# A minibinder against a Streptomyces SUKH-3 domain protein

A loop tryptophan was the landmark of the binding site on this target, a SUKH-3 domain containing protein from Streptomyces. Around it lay tyrosines, a phenylalanine, a pair of prolines and a run of acidic side chains. Every structure and every verdict on binding here came from computation, and none from experiment.

Target sequence: MTRDEAVSARLAEAGWFPGRDVGARLPGLLAFVIDRFAEEGHPVEPFPAARDFVRAFGGLRLVIPGSPPAAVGFTPHWIYEESGEDVAELARNLGRRLFPVGYETFDGAMVLVDETGRFFLLHHTGPYFLGVTAHEAVGCLLYGPQREAREFFV

Starting binder sequence: MEINLEKKEVEYYRIGPFLAPNGKVRVFLNVVAKDGEESIIFPEITALGTIEELKKASDEDLRKLILRKLPFVNEEIAEEIIKQIREFLKEN

In silico complex, binder last:
Amino acid sequence: MTRDEAVSARLAEAGWFPGRDVGARLPGLLAFVIDRFAEEGHPVEPFPAARDFVRAFGGLRLVIPGSPPAAVGFTPHWIYEESGEDVAELARNLGRRLFPVGYETFDGAMVLVDETGRFFLLHHTGPYFLGVTAHEAVGCLLYGPQREAREFFV
Amino acid sequence: MEINLEKKEVEYYRIGPFLAPNGKVRVFLNVVAKDGEESIIFPEITALGTIEELKKASDEDLRKLILRKLPFVNEEIAEEIIKQIREFLKEN
């Protein structure tokens, strides 16, 4: 099984399909993130790339079998304390706005998309670049490699 | 976000402290909650304090802090977190 096939299988198992649209759930999924970051004093805006991603992938949880099992989630329900400051710092370094769109449970890192459609990971060892498409980002989340985000700093 | 886990079988995996860029020690838990045959997997991260603050804190102070910040963990998990914090502090 190729990496691309493995990624596609994980997405399909989670309920993703071409043309998926969360429909009426979209405002609520976005509002959770927007309200939480505004409360921290670090407002985020659901620019088109973020809205498009959440429309297609919002609410999905990719479960990776193992002991313990792991997950990649594209739910706005997980946002950790002080994450607003972390996201704002990365956005400043990239010179681009960011919107949180998910998490991974391997190390509790946050997945972000910037206004140009690039994906990043906020990990405790530093930020990483995940790719320029959702499929590529999932591949990096599951199988690596992950390039350091500072290669893209302004 | 508040999670009521009392009605679900809950398992805790990958408990670990780490030092955040702002100097706070954060604790990570990988939480698996089961509801029948379905599993809900999500991370939890909370900040506890600076290295200096945690070195000065008693285990009882840490236990109270952990249970306040992570109200869904039991005393057994809180003790494991304290143990890992103490090991982490020896290295820092």

The 92-residue binder met the site mainly with three strands. Strand 1 reached the target's Pro68, Asp107 and His124, strand 2 offered Lys24 and Arg26 to the acidic patch, and strand 3 ran past the target's Trp78. Each mutant was built on the running best and compared with it.

## The acidic patch and strand 3

Mutating the binder's Arg26 to Glu was expected to reduce affinity greatly. From strand 2, the arginine had formed salt bridges with the target's Glu82 and Asp86, whereas the mutant could not be placed on the target with confidence. The charge reversal probably replaced attraction with repulsion between carboxylates. Arg26 was kept.

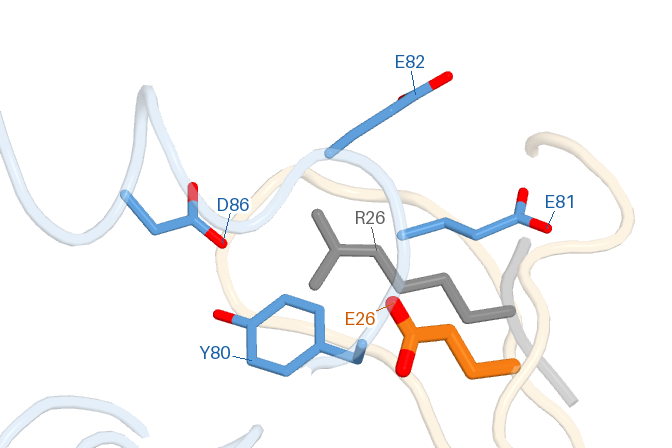
Binder Arg26 to Glu near the target's Tyr80, Glu81, Glu82 and Asp86, with the old side chain gray, the new one orange and target residues blue. Throughout, dashed lines are the polar contacts of just the one model drawn; some don't hold up in repeat predictions, and the text doesn't count them.

Thr46 to Ile, in strand 3, improved predicted binding. The threonine had hydrogen-bonded to the target's Glu81, while the isoleucine made no lasting contact with the target. Elsewhere, the binder's Asn22 gained a hydrogen bond to Glu85, and its Ala47 settled against Glu82. The benefit may therefore have been indirect, with a strand-favoring side chain helping to position its neighbors. This mutant became the running best.

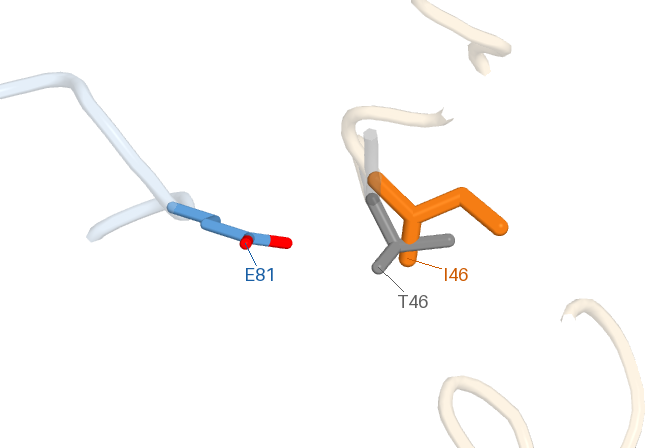
Binder Thr46 to Ile beside the target's Glu81.

With Ile40 to Ser, also in strand 3, predicted binding was essentially unchanged. Both side chains only grazed the target's Arg61, which suggested that the interface depended little on this position. Ile40 stayed.

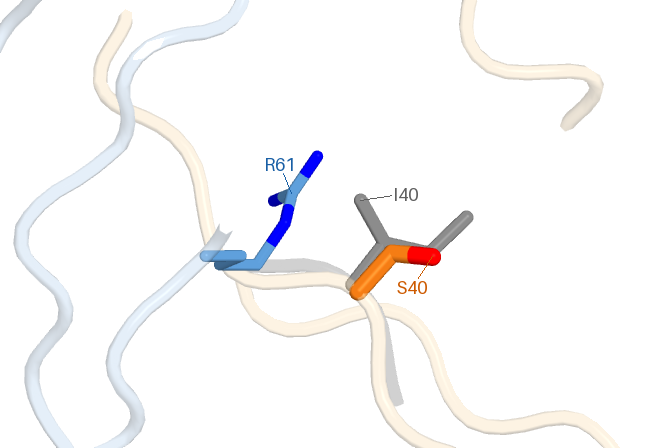
Binder Ile40 to Ser beside the target's Arg61.

## The loops around Pro68, Trp78 and Thr105

Pro21 to Ser and Asn30 to Tyr together were expected to enhance affinity. In a binder loop, Pro21 had hardly reached the target's Glu89, but serine formed a hydrogen bond with it. On strand 2, Asn30 had only brushed the target's Pro68, Pro69 and Thr105 in the running best. Tyrosine rested against Pro68 and Thr105 and hydrogen-bonded to the backbone of Pro69, a plausible use of both its ring and its hydroxyl.

The surroundings shifted too. The binder's Tyr12 replaced Tyr13 against Pro68, its Arg14 and Phe28 gained packing with Phe106, and its Ile41 lost Ala70 and Ala71. Neither mutation could be credited alone, and both were carried forward.

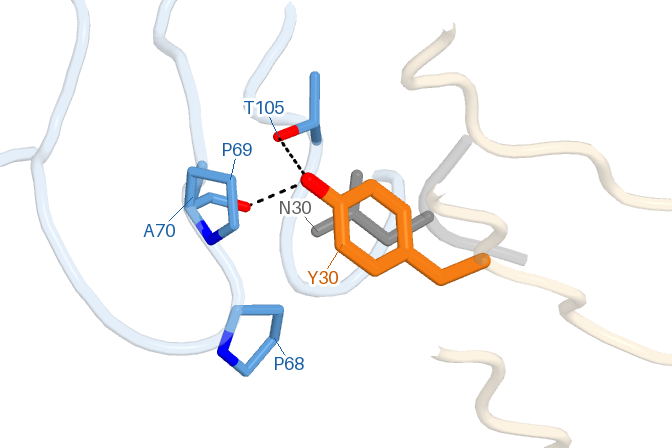
Binder Asn30 to Tyr among the target's Pro68, Pro69, Ala70 and Thr105.

Predicted binding was improved by the pair Arg14 to Lys and Pro43 to Phe. On strand 1, lysine preserved the arginine's salt bridge to the target's Asp107, along with its packing and backbone hydrogen bond at Phe106. On strand 3, phenylalanine gave up the proline's backbone hydrogen bond to the target's Trp78, but still lay against Trp78 and Thr105 and also reached Tyr103. The binder's Ile41 traded Pro69 for Ala70. Fuller aromatic packing was a plausible explanation, although the mutations were not separated. Both entered the running best.

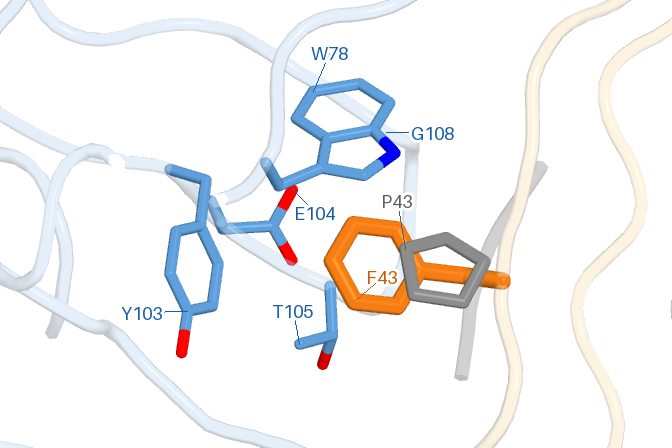
Binder Pro43 to Phe among the target's Trp78, Tyr103, Thr105 and Gly108.

Combining Ser21 to Lys with Ile41 to Met left predicted binding about where it was. Lysine replaced the serine's hydrogen bond to the target's Glu89 with a salt bridge and some packing. Methionine, on strand 3, covered the target's Pro69, Ala70 and Ala71, where isoleucine had covered Ala70 and Thr105. Meanwhile, the binder's Asn22 lost packing with Glu85, and its Tyr30 with Pro68. Contacts seemed to have been exchanged without net benefit, and neither mutation was adopted.

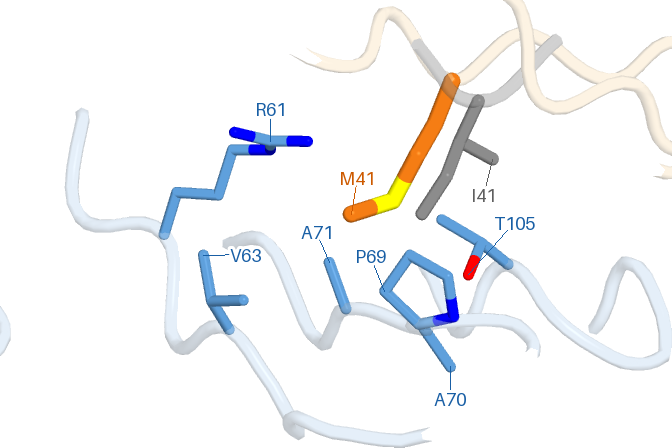
Binder Ile41 to Met near the target's Pro69, Ala70, Ala71 and Thr105.

Tyr12 to Asn with Lys69 to Met sharply reduced predicted binding. The binder's Tyr12, on strand 1, had rested on the target's Pro68, and its Lys69, on helix 2, had formed a salt bridge with Glu81. No reliable bound arrangement emerged for the mutant. Asparagine lacked the ring and methionine lacked the charge, so either loss, or both, could have been responsible. The original residues were retained.

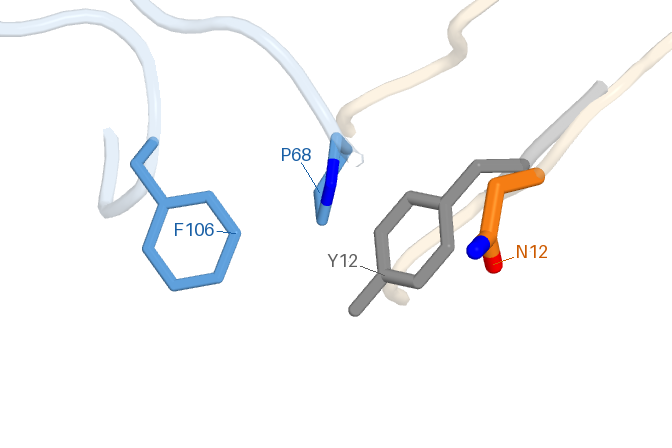
Binder Tyr12 to Asn, overlaid on the earlier design's pose, near the target's Pro68 and Phe106.

## The glutamates from Glu81 to Glu89

A large drop in predicted binding followed Lys24 to Arg with Ala47 to Leu. On strand 2, arginine kept the lysine's salt bridge to the target's Glu82. On strand 3, leucine still packed against Glu81 and Glu82, but the alanine's backbone hydrogen bond to Glu81 disappeared. The binder's Arg26 also lost its salt bridge to Glu82, instead bonding to that residue's backbone and leaning on Tyr80. The bulkier side chains may have crowded the patch, though their separate effects were unknown. Both were discarded.

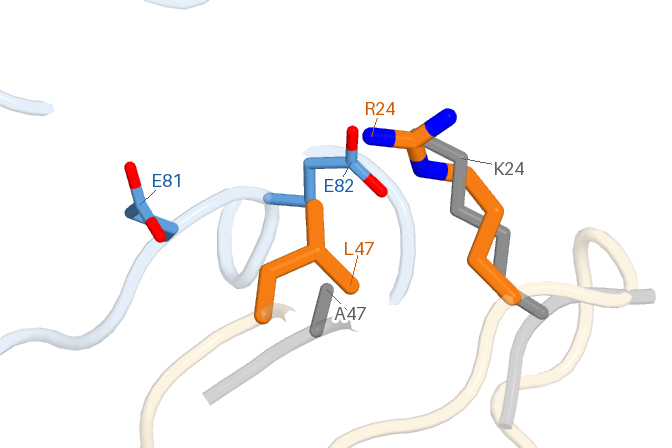
Binder Ala47 to Leu and Lys24 to Arg beside the target's Glu81 and Glu82.

Ser21 to Lys on its own made no appreciable difference to predicted binding. Once more, a salt bridge and packing replaced the hydrogen bond to the target's Glu89. An ion pair on a flexible loop may barely repay the cost of shedding water and ordering a long side chain. Serine remained.

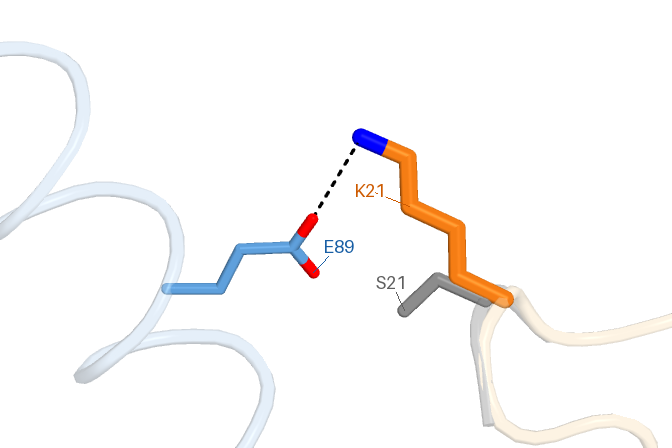
Binder Ser21 to Lys beside the target's Glu89.

Lys24 to Gln was expected to leave affinity largely unchanged. The salt bridge to the target's Glu82 gave way to a marginal contact. That bridge thus appeared dispensable, perhaps because the binder's Arg26 could pair with the same glutamate. The running best kept Lys24.

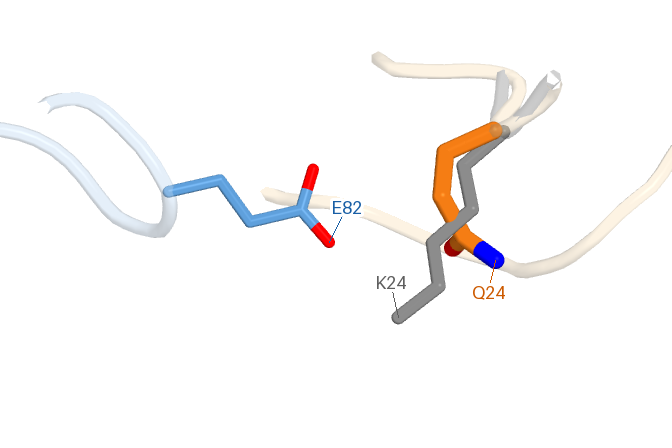
Binder Lys24 to Gln beside the target's Glu82.

## The surface between Pro69 and Phe106

For Tyr30 to Lys with Phe43 to Tyr, predicted binding was greatly reduced. Lys30 hydrogen-bonded to the backbone of the target's Phe106, but lost the tyrosine's bond to Pro69 and its packing against Pro68, Thr105 and Phe106. Tyr43 stayed on the target's Trp78 and Thr105, exchanging Tyr103 for Asp107 and Gly108.

The binder's Tyr12 also left Pro68, and its Lys14 lost its packing and hydrogen bond at Phe106. New contacts from the binder's Phe28 to His124 and Val32 to Pro68 evidently did not compensate. Removing the ring at position 30 could have loosened this region, but the added hydroxyl at 43 might also have contributed. Neither mutation was kept.

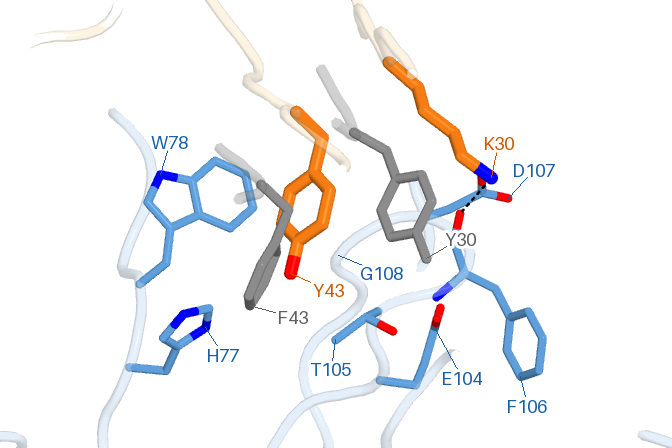
Binder Phe43 to Tyr and Tyr30 to Lys near the target's Trp78, Thr105, Phe106, Asp107 and Gly108.

Changing Ile41 to Trp was expected to reduce affinity. The indole spread across the target's Arg61, Val63, Pro69, Ala70 and Ala71 but gave up Thr105. The binder also lost packing between Lys14 and Phe106, Asn22 and Glu85, and Tyr30 and Pro68. Since methionine had been tolerated in a double mutant, the large, rigid ring may have been harder to fit without displacing other contacts. Isoleucine was retained.

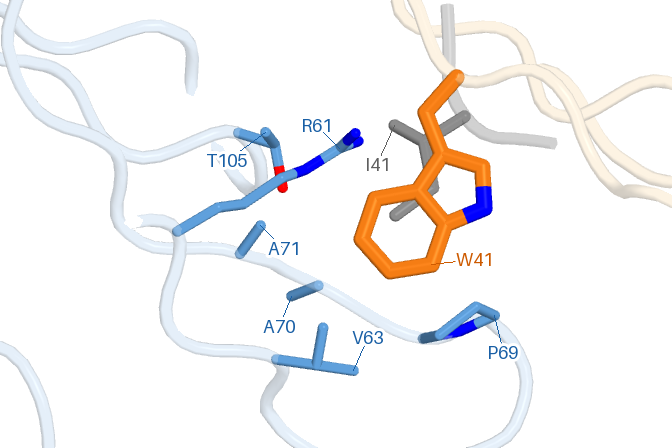
Binder Ile41 to Trp among the target's Arg61, Val63, Pro69, Ala70, Ala71 and Thr105.

## His124 and the rim of the site

Gly16 to Val, in strand 1, improved predicted binding. Glycine had made no persistent contact, whereas valine packed against the target's His124. The new side chain probably filled a gap, and its preference for strands may also have steadied the sheet. Val16 joined the running best.

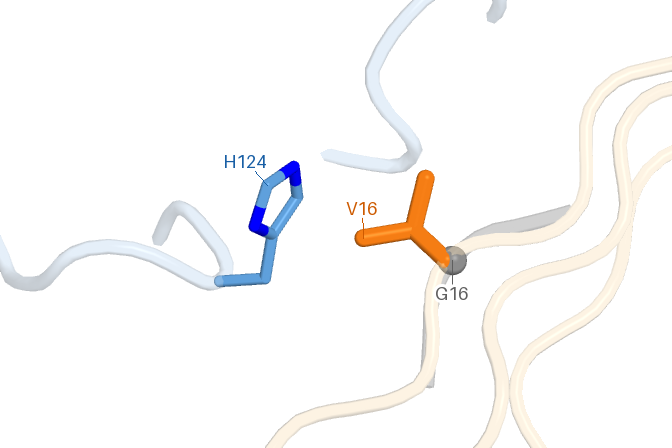
Binder Gly16 to Val beside the target's His124.

Predicted binding was little changed by Phe18 to Trp with Glu44 to Asp. On strand 1, tryptophan lay against the target's His124 as phenylalanine had. On strand 3, Glu44 had only skimmed the target's Trp78, Tyr80 and Glu81, while aspartate hydrogen-bonded to Trp78. The binder's Arg26 also gained a salt bridge to Glu85. The contacts did not explain why these additions brought no benefit, and the pair was set aside.

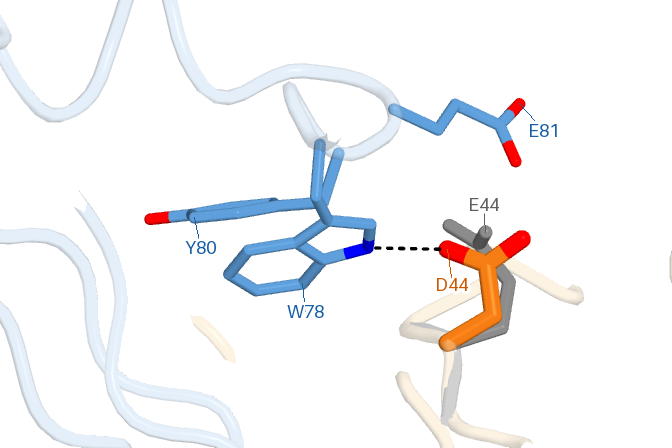
Binder Glu44 to Asp near the target's Trp78, Tyr80 and Glu81.

Phe18 to Trp with Asn74 to Thr also left predicted binding effectively unchanged. Either ring at position 18 packed against the target's His124, and neither residue at loop position 74 engaged the target consistently. The larger ring appeared to add little, and the running best stood.

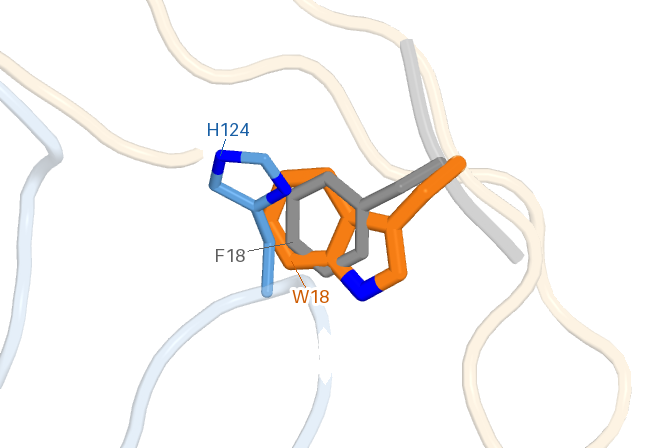
Binder Phe18 to Trp beside the target's His124.

## The assembled interface

The best design overall carried Arg14 to Lys, Gly16 to Val, Pro21 to Ser, Asn30 to Tyr, Pro43 to Phe and Thr46 to Ile. Its predicted binding was greatly improved over the start, and its interface was modelled with confidence.

Final binder sequence: MEINLEKKEVEYYKIVPFLASNGKVRVFLYVVAKDGEESIIFFEIIALGTIEELKKASDEDLRKLILRKLPFVNEEIAEEIIKQIREFLKEN

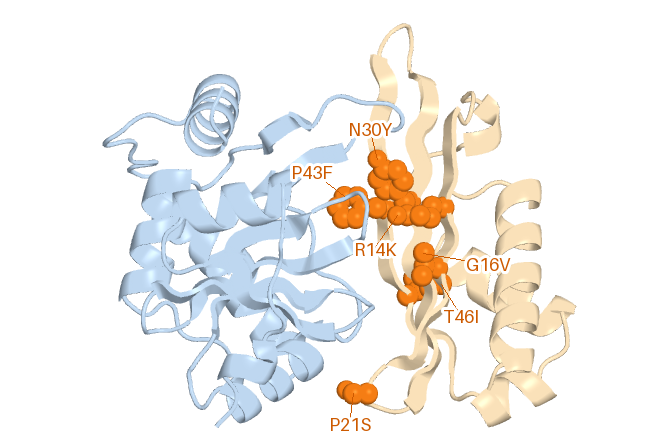
The whole final complex, with the target pale blue, the binder pale orange and side chains that differ from the start as orange spheres.

## What this target wants from a binder

The predictions favored positive charge facing the acidic patch, most clearly the binder's Arg26 against Glu82 and Asp86. Binder Lys69 paired with Glu81, and Lys14 with Asp107, although neither was tested alone. Charge appeared optional at binder positions 21 and 24.

Over the target's loops, the favored designs placed aromatic rings: Tyr12 and Tyr30 by Pro68 and Phe106, Phe28 along Phe106 to Gly108, and Phe43 against Trp78 and Tyr103. Evidence for positions 12, 30 and 43 came only from double mutants, and position 28 was never varied. Moderately sized nonpolar side chains completed the interface, with Val16 beside Phe18 on His124, Ile41 on Ala70 and Thr105, and Ile45 on Trp78 and Tyr80. Isoleucine was also preferred to threonine at 46, despite making no steady contact.

The predictions argued against an acid at binder position 26 and tryptophan at 41. They also disfavored enlarging residues 24 and 47 together, removing both the ring at 12 and the charge at 69, and combining Lys30 with Tyr43. Added contacts did not reliably improve predicted binding, particularly when established ones were lost nearby.